Client: What is the target, and where does the binder sit?

Consultant: The target is a DUF6086 family protein from Actinoplanes. An 84-residue helical minibinder is modelled against a patch of its strands and neighbouring loops. Every structure and binding effect discussed here comes from prediction rather than measurement.

Client: Here is the target sequence: MTYVFFVDDAEGRTVWSPVSTAGALFTGMVKVVADVDDVPTGLTARADDLHAIDPERFEAFVRRGLSAYASTNHGKIRLALEGVLPTATVLLERCGRPLSPQHDEERTIMQRGQTLGMVW

And the starting binder: SLSELIEIILKPYNSLLSELRAIKDADFSSPKEKEKAIKAIMREIRNFQALGIRILAKKLKSEEEKEEIRTEMLRIFAERLAAV

In silico complex, binder last:
Amino acid sequence: MTYVFFVDDAEGRTVWSPVSTAGALFTGMVKVVADVDDVPTGLTARADDLHAIDPERFEAFVRRGLSAYASTNHGKIRLALEGVLPTATVLLERCGRPLSPQHDEERTIMQRGQTLGMVW
Amino acid sequence: SLSELIEIILKPYNSLLSELRAIKDADFSSPKEKEKAIKAIMREIRNFQALGIRILAKKLKSEEEKEEIRTEMLRIFAERLAAV
């Protein structure tokens, strides 16, 4: 079984179709990260395994996460972001919104996303 | 509502069909590479059909209603795919 992530625009393009465990882990980790700052993620569950991405809100969430990752000294906050940002930056790029890293730490974590082998 | 959920499901389905059309229209280095790309997108389309039916069936209580929605959605999916 798979999750499906699609862009919530007129086209509705599918950008990621992971196995259900990978999709459930990602959405769960995004929720944990978002709850720290009580911010919108741009992800909306249309069903348990069908998720819409608001590309503008998702970009804002990812940019905020990258900035926090580069600036925080809290080990647990960095570890939580390491569970989210590699995948999230790839998804945002697939939404047509590639980011340029502002710091070496951002470049490293974004490059990790490129090498993780996102299954479809 | 159920009809709203069907429309939500059909949006990414239609996008997969547009991708199939783009693959069919594209220039490939060989017929084998084109066949491989078509096979890959067709697998995604079939997997999505199964996902969409499962999502809709979860909203229904009786096995009769579940079979009715399965039959109707298979018809809709096949009709749109055939238009590509």

What does L60->A, in a binder loop, do?

Consultant: The prediction is essentially unchanged. Neither leucine nor alanine keeps contact with the target, and the starting design stays.

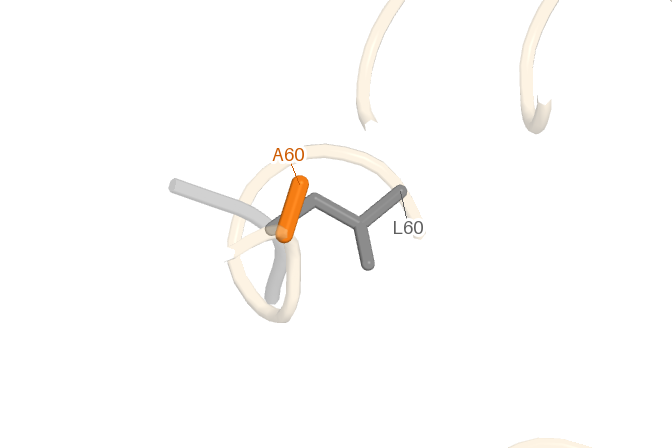
L60->A, with the old side chain gray and the new one orange; target residues, blue in other close-ups, are too distant to appear. In every panel, a dashed line is a polar contact in that particular model; some don't hold up in repeat predictions, and the text doesn't count them.

Client: And R54->V, in the binder's second helix?

Consultant: It comes out far behind in the prediction. R54 rests against target M1, whereas the valine variant cannot be placed reliably on the target. A short, branched side chain may lack the necessary reach.

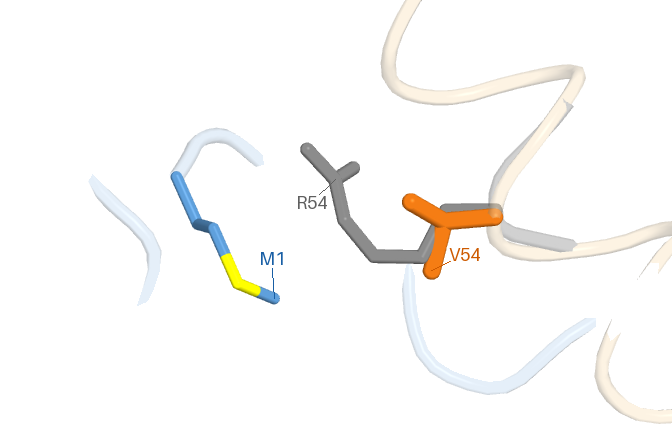
R54->V, overlaid on the earlier design's pose, beside target M1.

Client: What about R54->M?

Consultant: This is also a much poorer predicted binder, with no dependable placement. Methionine is long and flexible but uncharged, so the two variants together suggest that arginine's charged tip matters. R54 stays.

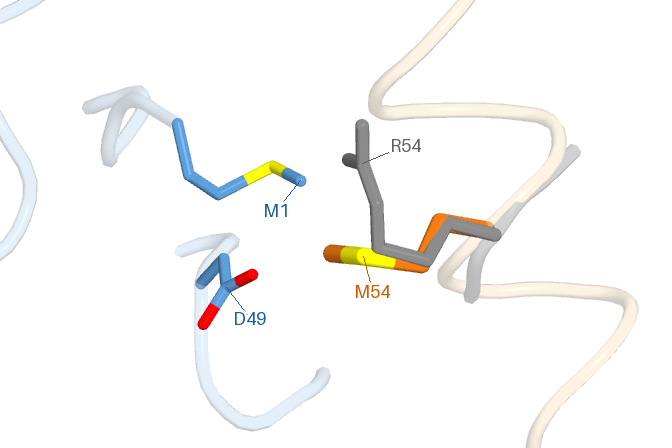
R54->M near target M1 and D49.

Client: Suppose I8->M in the first helix accompanies L51->M in the second?

Consultant: The pair is expected to hurt greatly. Binder I8 lies against target R46, and binder L51 against target V4 and D49. With both methionines, the binding position becomes uncertain, and neither substitution can be blamed alone.

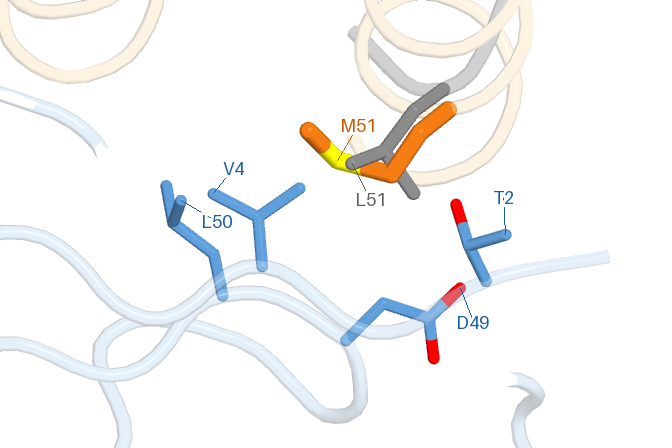
L51->M among target T2, V4, D49 and L50.

Client: How does I8->K fare by itself?

Consultant: It is far inferior by the score. No trustworthy arrangement emerges, but replacing the hydrophobic contact on target R46 with a like charge could plausibly cause repulsion. I8 stays.

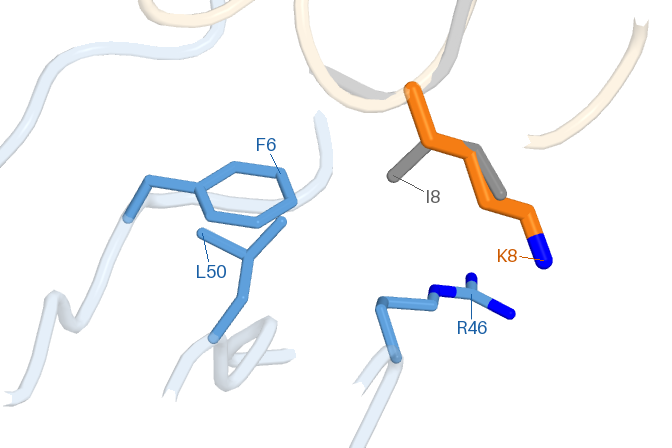
I8->K, overlaid on the earlier design's pose, with target F6, R46 and L50.

Client: And A82->R, in the third helix?

Consultant: It comes out about level. Neither side chain engages the target consistently, so the starting binder remains the best design so far.

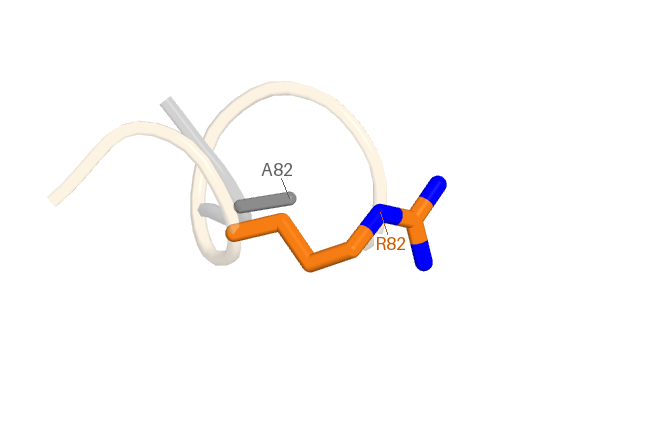
A82->R, with no target residue near enough to draw.

Client: What happens with F48->R, in the second helix?

Consultant: This variant comes out far ahead in the prediction. Arginine preserves phenylalanine's contact with target V4 and adds a hydrogen bond to target T14, while binder K11 gains contact with target E11. Arginine probably suits this spot because its hydrocarbon stem can cover valine while its tip reaches a hydroxyl group. R48 is carried forward.

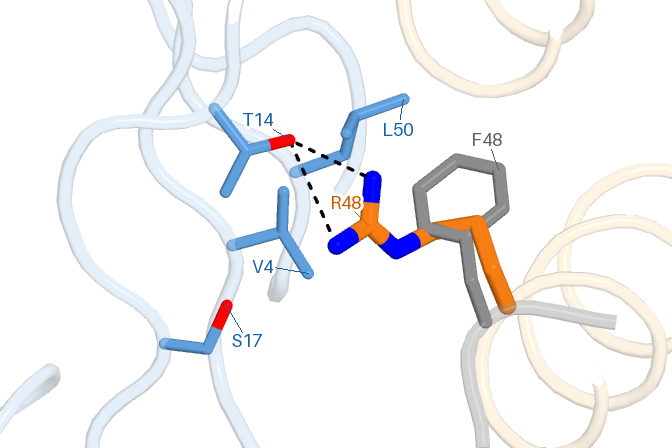
F48->R with target V4, T14, S17 and L50.

Client: On that background, what does L51->F do?

Consultant: It makes a much poorer predicted binder. Phenylalanine retains leucine's contacts with target V4 and D49 and also touches L50. The contacts alone do not explain the drop, though the larger, rigid ring may fit awkwardly.

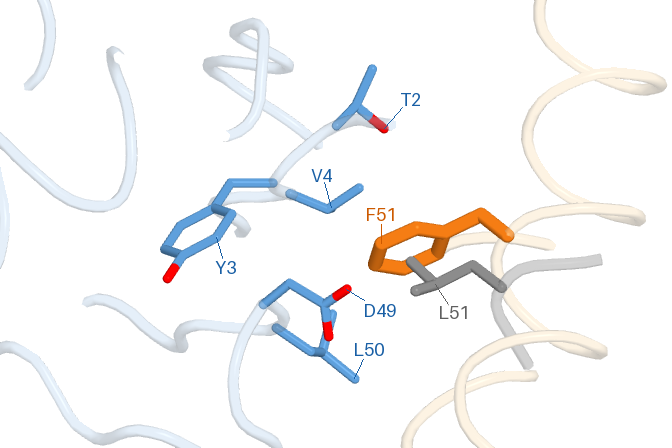
L51->F with target T2, Y3, V4, D49 and L50.

Client: And L51->F together with S15->A, in the first helix?

Consultant: That falls far behind the best design so far in the prediction. Binder S15 leans on target E11, while alanine only grazes that loop, and F51 again adds target L50. At target D49, binder R54 loses a salt bridge, K58 gains one and I55 makes contact. Binder K11 also loses target E11. Since L51->F is already costly alone, the effect of S15->A is unclear. Neither is kept.

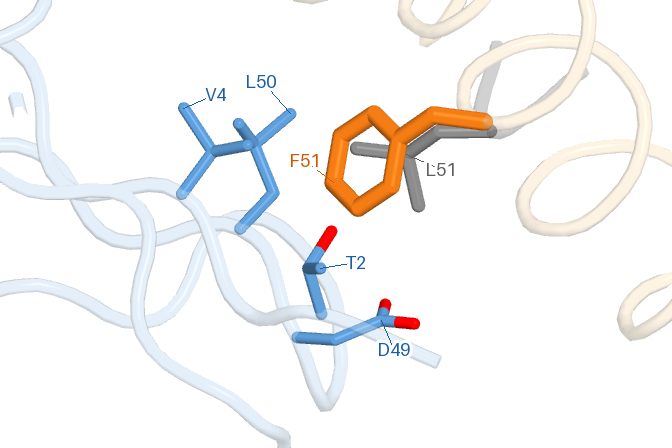
L51->F in the paired variant, with target T2, V4, D49 and L50.

Client: What about A78->G, in the third helix?

Consultant: The score hardly moves. This position has no lasting contact with the target before or after, and alanine stays.

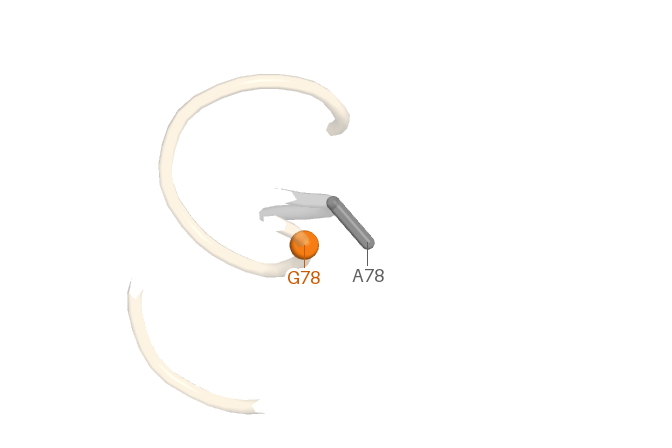
A78->G, with no target residue within drawing range.

Client: How do E44->R and Q49->E, both in the second helix, fare together?

Consultant: They are expected to help. In the best design so far, binder E44 only brushes target S17, whereas arginine lies against W120, the target's last residue. Position 49 makes no stable target contact either way. A positive side chain could suit both the aromatic ring and the chain's terminal carboxylate, but this variant does not separate the substitutions. Both are carried forward.

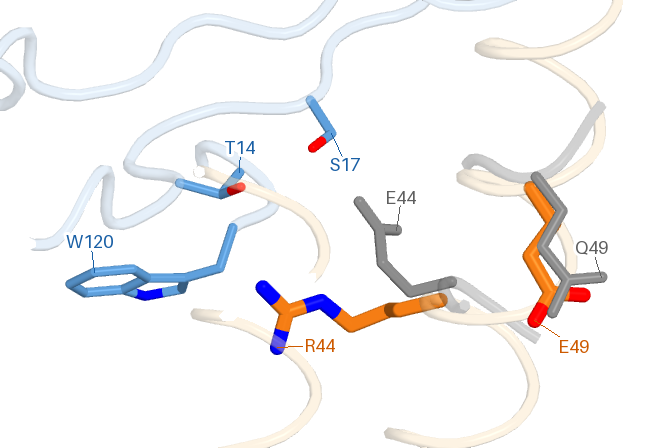
E44->R and Q49->E with target T14, S17 and W120.

Client: And P12->V, in the first helix?

Consultant: It is superior by the score. Valine, like proline, sits against target F6. Binder I8 now reaches F6 too, binder K11 meets target A10, and binder R48 gains a hydrogen bond to target S17 while losing its packing against T14. Proline lacks the backbone hydrogen that helices use for bonding, so replacing it may let this helix settle more favorably. V12 is carried forward.

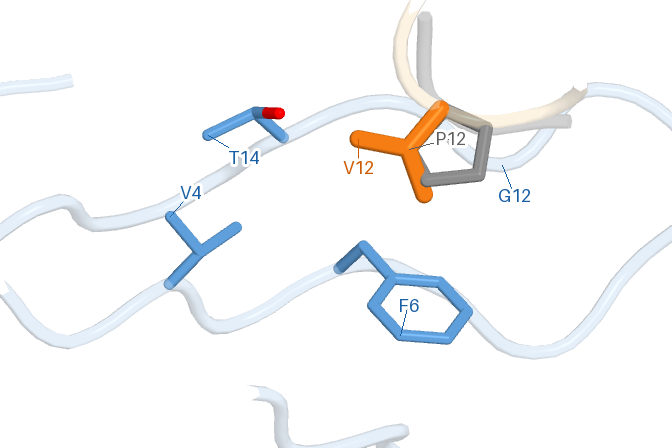
P12->V with target V4, F6, G12 and T14.

Client: What does R44->H do?

Consultant: It comes out behind in the prediction. Arginine both rests on target W120 and hydrogen-bonds to its backbone. Histidine keeps only the packing, perhaps because it is too short to do both.

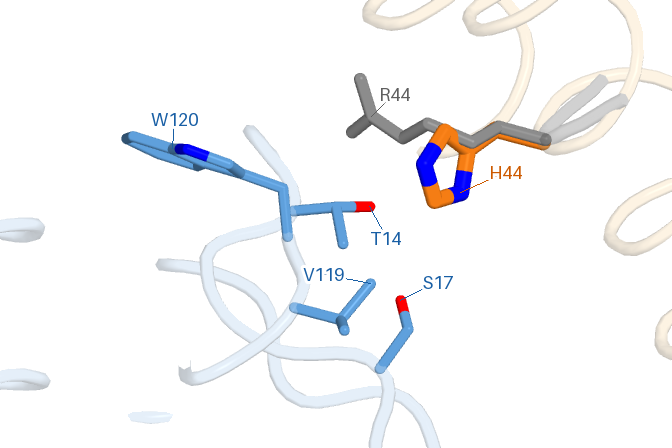
R44->H with target T14, S17, V119 and W120.

Client: What about R44->K along with I9->V, in the first helix?

Consultant: That variant is inferior by the score. Lysine keeps the hydrogen bond to the backbone of target W120 but loses the packing, while valine gives up I9's faint contact with target L50. Either substitution could contribute, and neither is kept.

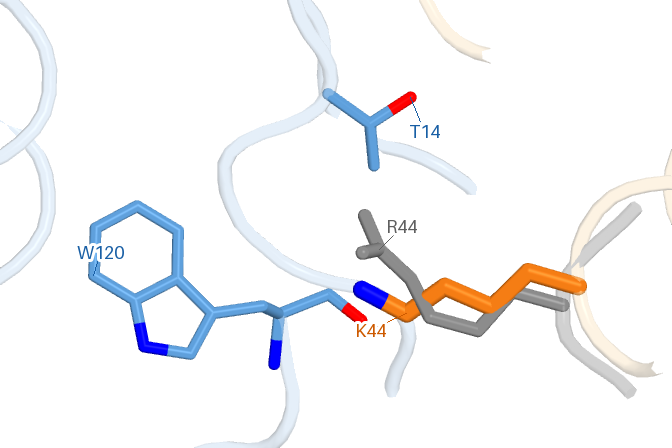
R44->K beside target T14 and W120.

Client: And K11->Q, in the first helix?

Consultant: It is expected to hurt a great deal. Lysine hydrogen-bonds to the backbone of target D9 and lies along A10, E11 and G12. Glutamine bonds to the backbones of D9 and A10 but stays packed only against G12. This target loop is acidic, so the lost positive charge and packing probably outweigh the added hydrogen bond. K11 stays.

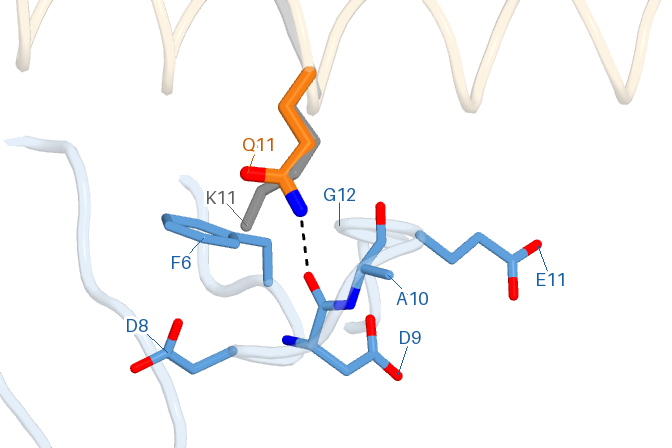
K11->Q with target F6 and the loop from D8 to G12.

Client: How does I8->S fare?

Consultant: The result is a far poorer predicted binder. Serine trades isoleucine's packing against target F6 and R46 for a hydrogen bond to R46. Binder K11 gains a salt bridge to target D8, while binder R48 loses its hydrogen bond to target T14. Together with I8->K, this suggests that the position needs hydrophobic bulk.

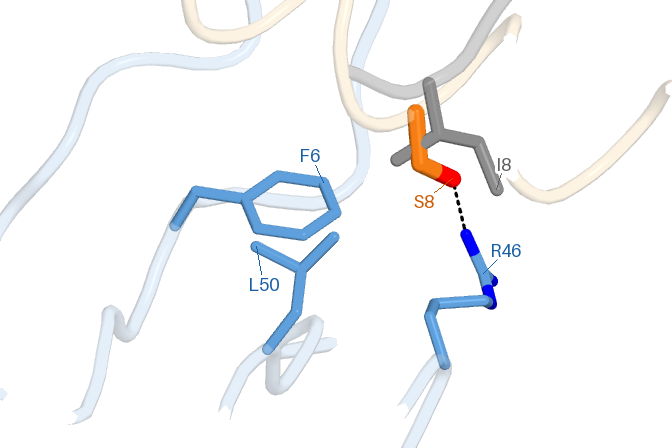
I8->S with target F6, R46 and L50.

Client: Which design is best overall?

Consultant: The one carrying P12->V, E44->R, F48->R and Q49->E. It comes out far ahead of the start in the prediction, with a confidently modelled interface.

Its sequence is: SLSELIEIILKVYNSLLSELRAIKDADFSSPKEKEKAIKAIMRRIRNREALGIRILAKKLKSEEEKEEIRTEMLRIFAERLAAV

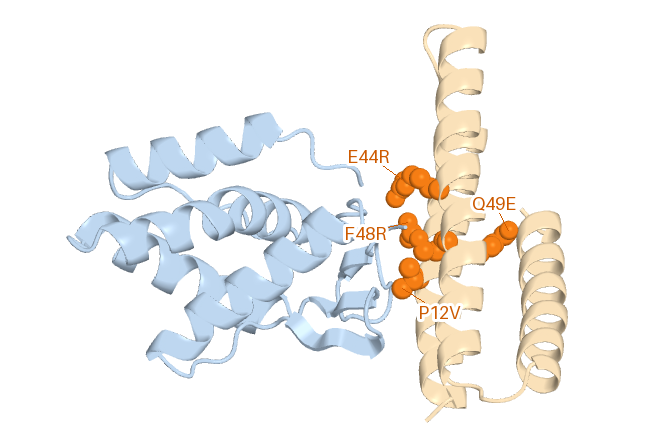
The final complex, with the target pale blue, the binder pale orange and the side chains that differ from the start as orange spheres.

Client: So what does this target want from a binder?

Consultant: The predictions favor aliphatic side chains over the target's strands: binder I8 on target F6 and R46, V12 on F6, L51 on V4 and D49, and I55, which no variant changes, on A47, D49 and L50.

Around these, they favor long, positive side chains. Binder K11 follows the acidic loop, R44 both packs against and hydrogen-bonds to target W120, R48 spans target V4, T14 and S17, and R54 forms a salt bridge with target D49.

They argue against serine or lysine at binder position 8, proline at 12, phenylalanine at 48 or 51, histidine at 44, and removing the charge at 11 or 54. The substitutions away from the interface, at 60, 78 and 82, make little predicted difference. An added contact is not enough in itself: the favored substitutions preserve the main hydrophobic packing while extending the interface.